Mutating a nanobody against ATG12

Our target is the metazoan ubiquitin-like protein ATG12: MYFISVNVLLKAAGDAPILKKKKYTLERNKRIAYISTFLSKLIKLESGESIFLYVNQSFAPALDSEVGSVFDCFGSDGKLVLHYCKSQAWG

Our starting nanobody, numbered sequentially like the target: QVQLVESGGGPVEAGGSLRLSCAASGRTSDDNVYAWFRQAPGKEREFLSVLYWGIGLTSIADSVKGRFTMSRDPAKITVYLQMNGLKPEDTAVYYCAAGRFRAGFLADDEGEYDDWGQGTQVTVSS

Every structure and binding effect here is inferred by computation, not observed.

1. We begin with Tyr52Val and Leu57Tyr in the binder's CDR2. Both original residues rest on the target's Phe38, and Leu57 also meets its Tyr24 and Leu26. With these mutations, the predicted complex is far less stable. No reliable binding arrangement emerges. Shrinking one side chain while enlarging another may spoil the hydrophobic fit, though we cannot separate the two. The starting design remains our parent, the best design so far.

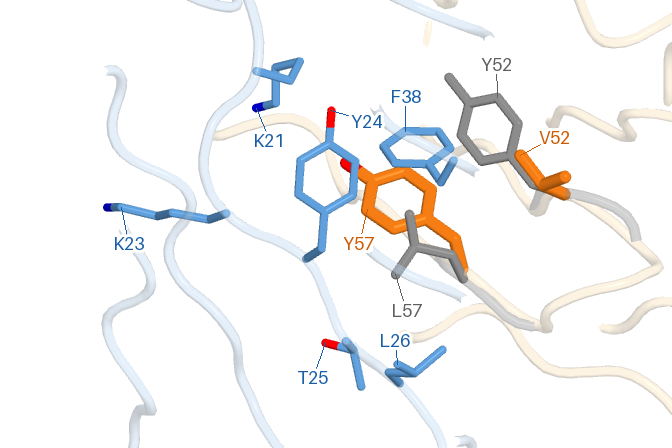
Tyr52Val and Leu57Tyr overlaid on the parent's pose near target Tyr24, Leu26 and Phe38, with old side chains gray, new ones orange and target residues blue. Each close-up shows one of several predicted models, with close polar atoms joined by dashes; the text goes by what most predictions agree on, which may be fewer bonds.

2. Next is Ala103Gly in CDR3, where the alanine grazes the target's Lys41 and Leu42. Predicted engagement of the target persists essentially unchanged. Glycine brushes Lys41 and Lys44, so the methyl group probably contributes little. We keep the parent.

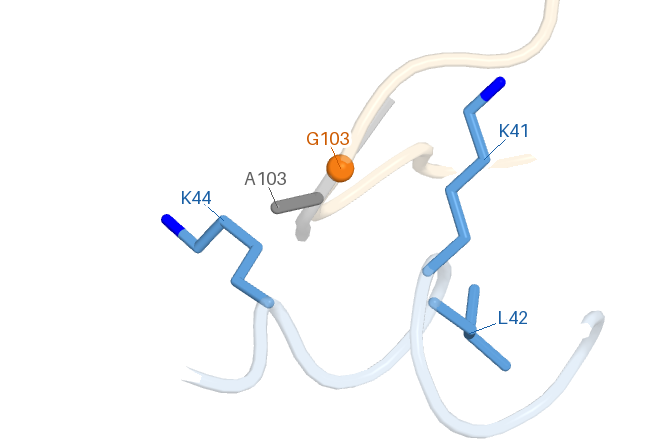
Ala103Gly beside target Lys41, Leu42 and Lys44.

3. This mutant combines Thr58Val with Ala103Glu. Thr58, in CDR2, shares a backbone hydrogen bond with the target's Thr25, while Ala103 is only lightly involved. Relative to the parent, the pair makes the predicted interaction far weaker. Without a dependable model of the complex we cannot tell which is responsible, and we drop both.

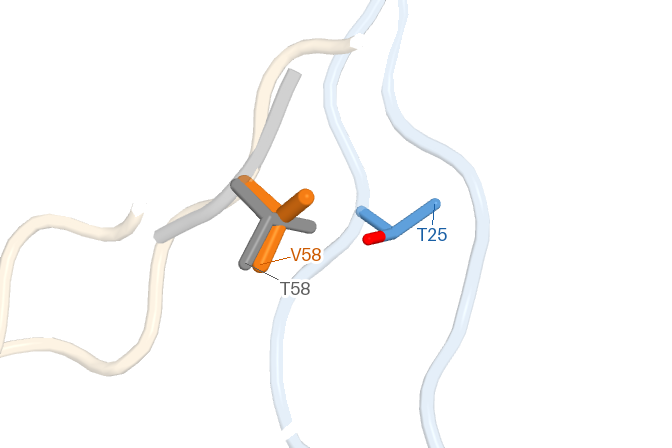
Thr58Val beside target Thr25.

4. Now we pair Ala103Gly with Phe105Glu, at two CDR3 positions that just skim the target's Leu42. This binder is predicted to stick better than the parent. Gly103 stays peripheral, but Glu105 lies against the target's Leu19, Lys20 and Leu42 and hydrogen bonds to the backbone of Lys20 and Lys21. The binder's Gly104 also gains a backbone bond with target Lys41. Since Ala103Gly alone changes little, the glutamate is the likely cause: a carboxylate can accept hydrogen bonds that a phenyl ring cannot. This becomes the parent.

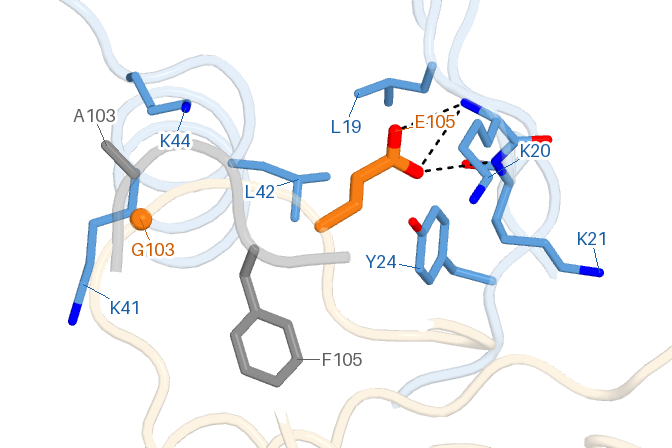
Phe105Glu and Ala103Gly with target Leu19, Lys20, Lys21, Lys41 and Leu42.

5. Arg100Leu changes a CDR3 residue with no lasting target contact. If the binder acquires it, we expect a complex about as stable as before. Leucine makes no lasting contact either, which probably explains the indifference, even though the binder's Asp31 gains a salt bridge to target Lys41. The parent stays.

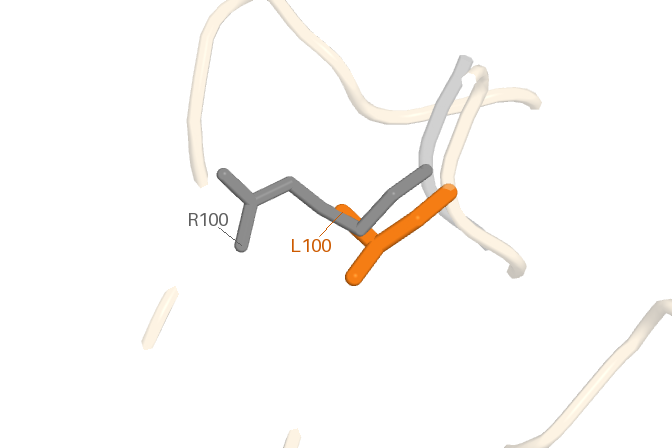
Arg100Leu, with no target residue near enough to draw.

6. Leu106Asp alters another CDR3 residue that has no consistent partner on the target. Predicted engagement intensifies. Asp106 only grazes the target's Lys20, but its neighbors adjust. The binder's Ile60 and Asp62 regain a hydrogen bond and a salt bridge to Lys21, and Glu105 adds a backbone bond to Lys20. Meanwhile, Gly104 loses its bond to target Lys41, and Asp108 its salt bridge to Lys20. Negative charge plausibly suits this lysine-rich loop. We carry the mutation forward.

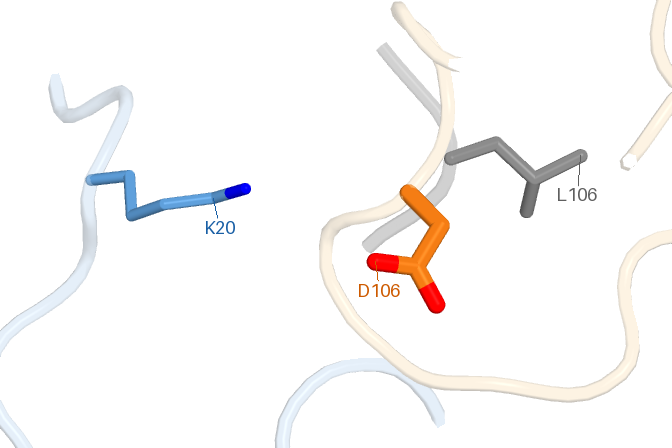
Leu106Asp near target Lys20.

7. With Arg102Lys we replace a CDR3 arginine that brushes the target's Lys41 and Lys44. The computed interaction is neither appreciably stronger nor weaker than the parent's. Lysine keeps both the charge and the glancing contacts, so the target presumably sees little difference. We retain arginine.

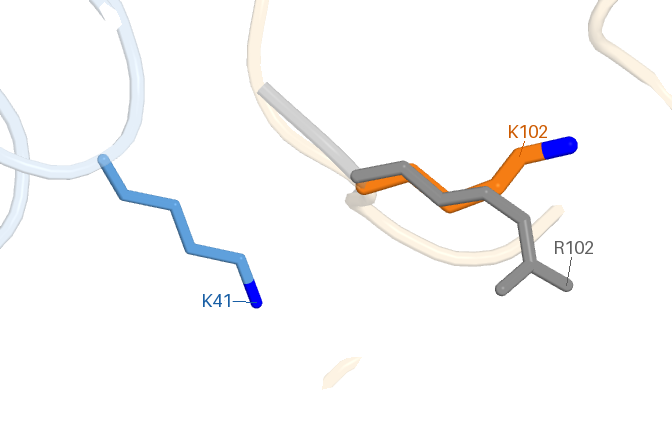
Arg102Lys near target Lys41.

8. Gly104Asn adds a side chain where the CDR3 backbone hydrogen bonds to that of the target's Leu42. This binder is predicted to stick far worse than the parent. That bond disappears, as does the one from the binder's Phe101 to target Lys41. New links from Gly103 to target Lys44 and from Asp106 to target Lys20 apparently fail to compensate. The loop may need glycine's small size or backbone freedom, and we keep it.

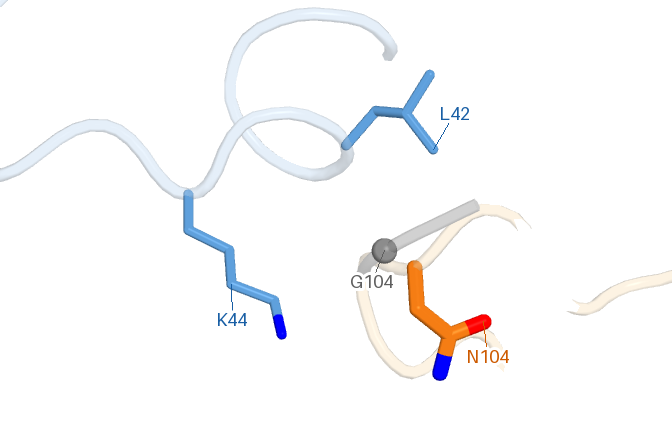
Gly104Asn beside target Leu42 and Lys44.

9. Here we combine Ser59Gly and Phe101Leu. Ser59, in CDR2, sits against the target's Lys21 and Tyr24, while Phe101, in CDR3, covers its Phe38, Lys41 and Leu42. With both mutations, the complex is expected to be far less stable. No trustworthy placement is found. Each trims a packing side chain, so either could matter, and neither is kept.

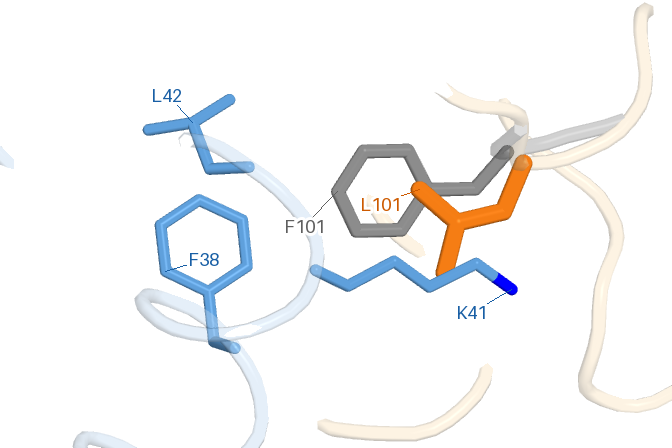
Phe101Leu overlaid on the parent's pose, with target Phe38, Lys41 and Leu42.

10. Tyr52Leu and Ile55Leu take us back to CDR2. Both original residues touch Phe38 on the target's helix, and Ile55 also touches Tyr34. Predicted engagement wanes sharply, and the binder's position becomes uncertain. Both replacements are hydrophobic, which suggests that shape matters too, at one site or both. The parent stands.

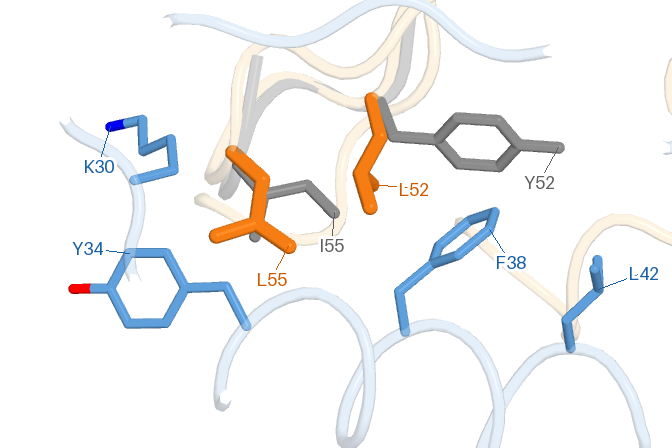
Tyr52Leu and Ile55Leu overlaid on the parent's pose near target Tyr34 and Phe38.

11. Now Tyr52Ile comes with Thr58Trp, changing the residues that meet the target's Phe38 and the backbone of its Thr25. Together they make the predicted interaction far weaker than the parent's. The binder shifts. Ile52 still touches Phe38, but Trp58 gives up the backbone bond and lies against the target's Lys21, Tyr24, Phe38 and Leu42, while the binder's Leu57 loses its packing. Tryptophan may be displacing Leu57, although the mutation at 52 could also be responsible. We discard both.

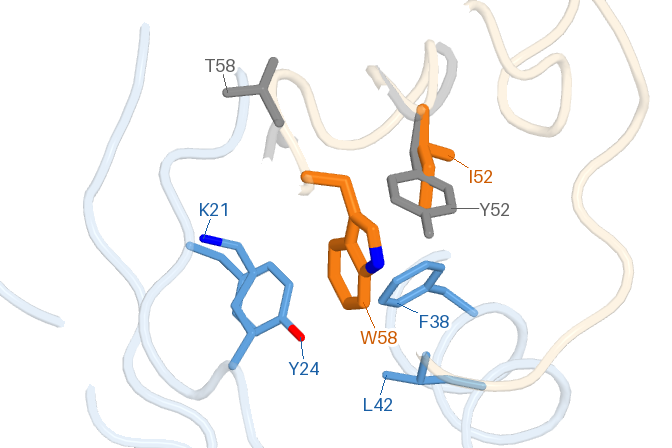
Thr58Trp and Tyr52Ile with the old binder overlaid on the new pose, near target Lys21, Tyr24, Phe38 and Leu42.

12. Thr58Tyr changes only the residue whose backbone pairs with the target's Thr25. This binder is predicted to stick better than the parent. Tyrosine preserves the hydrogen bond and adds packing against Thr25, so its flat ring probably covers the target's strand without disturbing the pairing. It becomes the new parent.

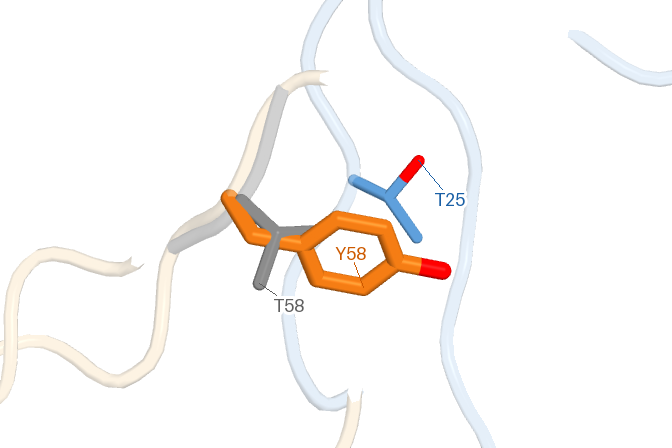
Thr58Tyr beside target Thr25.

13. Gly104Asp puts an acid at the position bonded to the backbone of the target's Leu42. With it, the modelled complex is far less stable. Asp104 keeps that bond and even forms a salt bridge with target Lys44, yet the binder's Ser59, Ile60 and Asp62 lose their hold on target Lys21. As with asparagine, a side chain here seems to unsettle contacts elsewhere. Glycine stays.

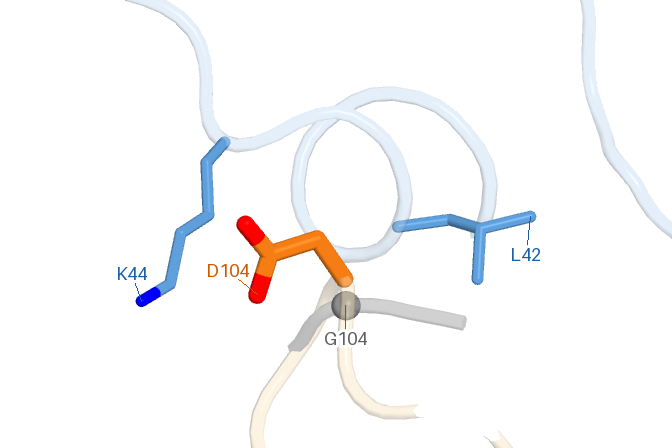
Gly104Asp beside target Leu42 and Lys44.

14. Glu105Asp shortens the CDR3 acid that reaches the backbone of the target's Lys20 and Lys21. Predicted engagement holds about steady. Aspartate keeps the packing and the bonds to Lys20 but misses Lys21. The binder's Asp62 loses its salt bridge to Lys21, while Asp106 gains one to Lys20. These trades seem to balance, and we stay with glutamate.

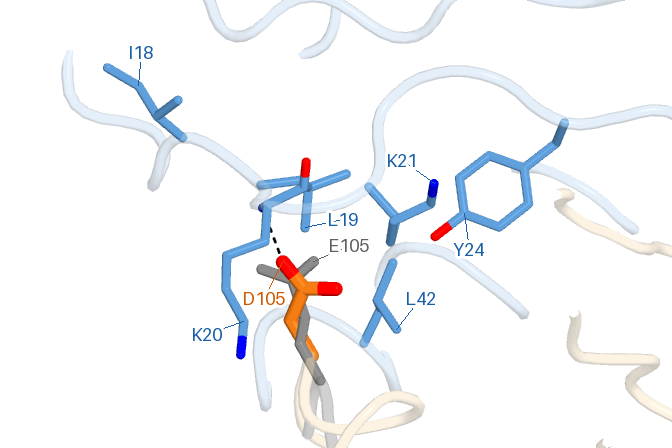
Glu105Asp with target Leu19, Lys20, Lys21 and Leu42.

15. Tyr58Leu replaces the ring lying on the target's Thr25. Relative to the parent, it makes the predicted interaction weaker. Leucine retains both the backbone bond and packing on Thr25, so the contacts alone do not explain this. Perhaps a broad ring covers the strand better. We keep tyrosine.

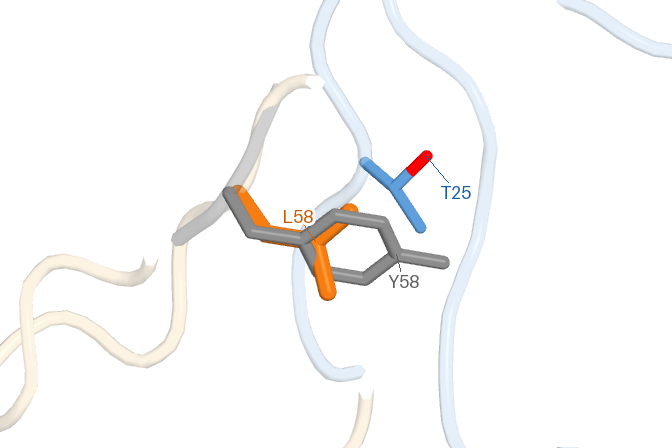
Tyr58Leu beside target Thr25.

16. Arg102Ile and Asp108Asn remove two CDR3 charges. Arg102 skims the target's Lys41 and Lys44, and Asp108 now has no regular target contact. This binder is predicted to stick far worse than the parent. No convincing complex forms. Such sparse contacts offer no explanation, though either residue might help shape the loop. The parent is unchanged.

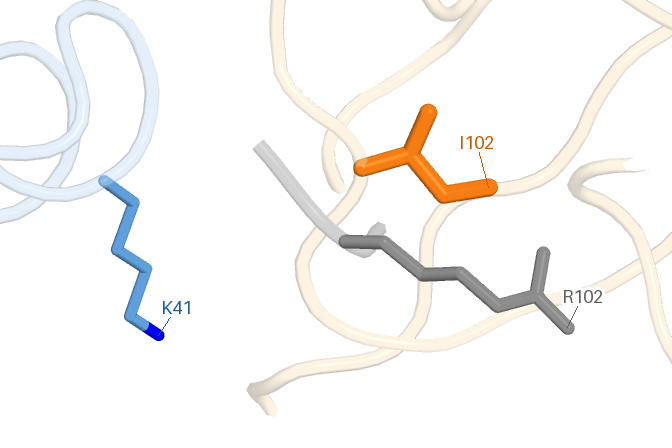
Arg102Ile near target Lys41.

17. Tyr52Asn replaces the CDR2 ring resting on the target's Phe38. Assuming the binder acquires it, we expect a far less stable complex. The binder finds no well-defined position. This mutation isolates position 52, and every mutant lacking its tyrosine fares poorly, so the large aromatic side chain is probably needed against Phe38. We retain it.

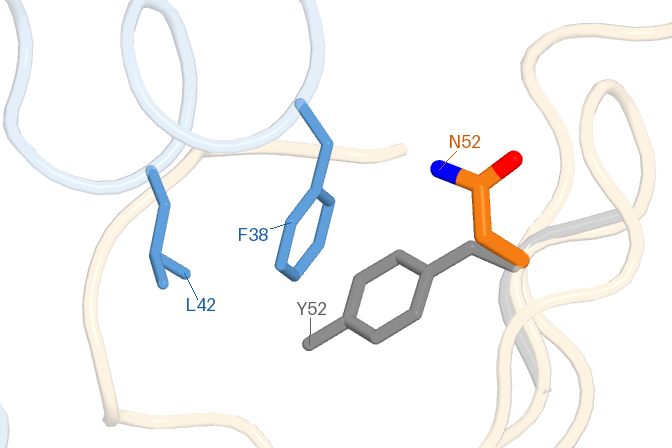
Tyr52Asn overlaid on the parent's pose, with target Phe38 and Leu42.

The best design overall is mutant 12, carrying Thr58Tyr, Ala103Gly, Phe105Glu and Leu106Asp. It is predicted to bind far better than the starting nanobody, with moderate confidence in the modelled interface.

Its sequence is: QVQLVESGGGPVEAGGSLRLSCAASGRTSDDNVYAWFRQAPGKEREFLSVLYWGIGLYSIADSVKGRFTMSRDPAKITVYLQMNGLKPEDTAVYYCAAGRFRGGEDADDEGEYDDWGQGTQVTVSS

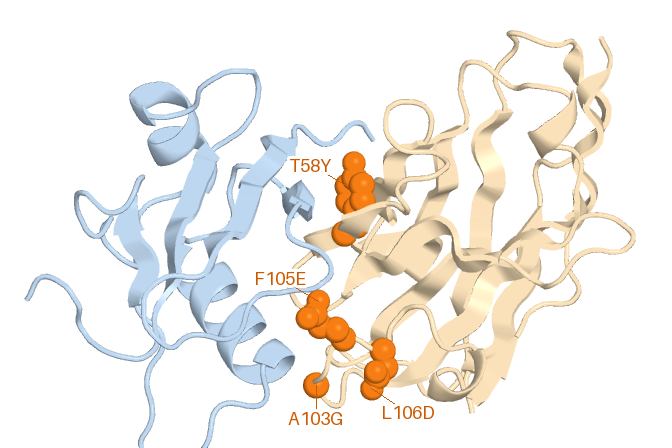
The whole final complex, with the target pale blue, the binder pale orange and side chains that differ from the start as orange spheres.

So what does ATG12 want? The predictions favor a close hydrophobic fit around its Phe38, supplied by the binder's Tyr52, Ile55, Leu57 and Phe101, with only Tyr52 tested alone. Along the target's strand, they favor backbone pairing with Thr25 from binder position 58, where tyrosine does better than threonine or leucine.

At the target's Lys20 and Lys21 loop, they favor acids: glutamate or aspartate at binder position 105 to accept backbone hydrogen bonds, and aspartate at 106. The framework's Ile60 and Asp62 also hold Lys21 in the model. Binder position 104, against target Leu42, is best left as glycine, while 100, 102 and 103 tolerate leucine, lysine and glycine, respectively.

The predictions argue against losing the ring at 52, reshaping several packing residues at once, or adding a side chain at 104, even one that gains a salt bridge.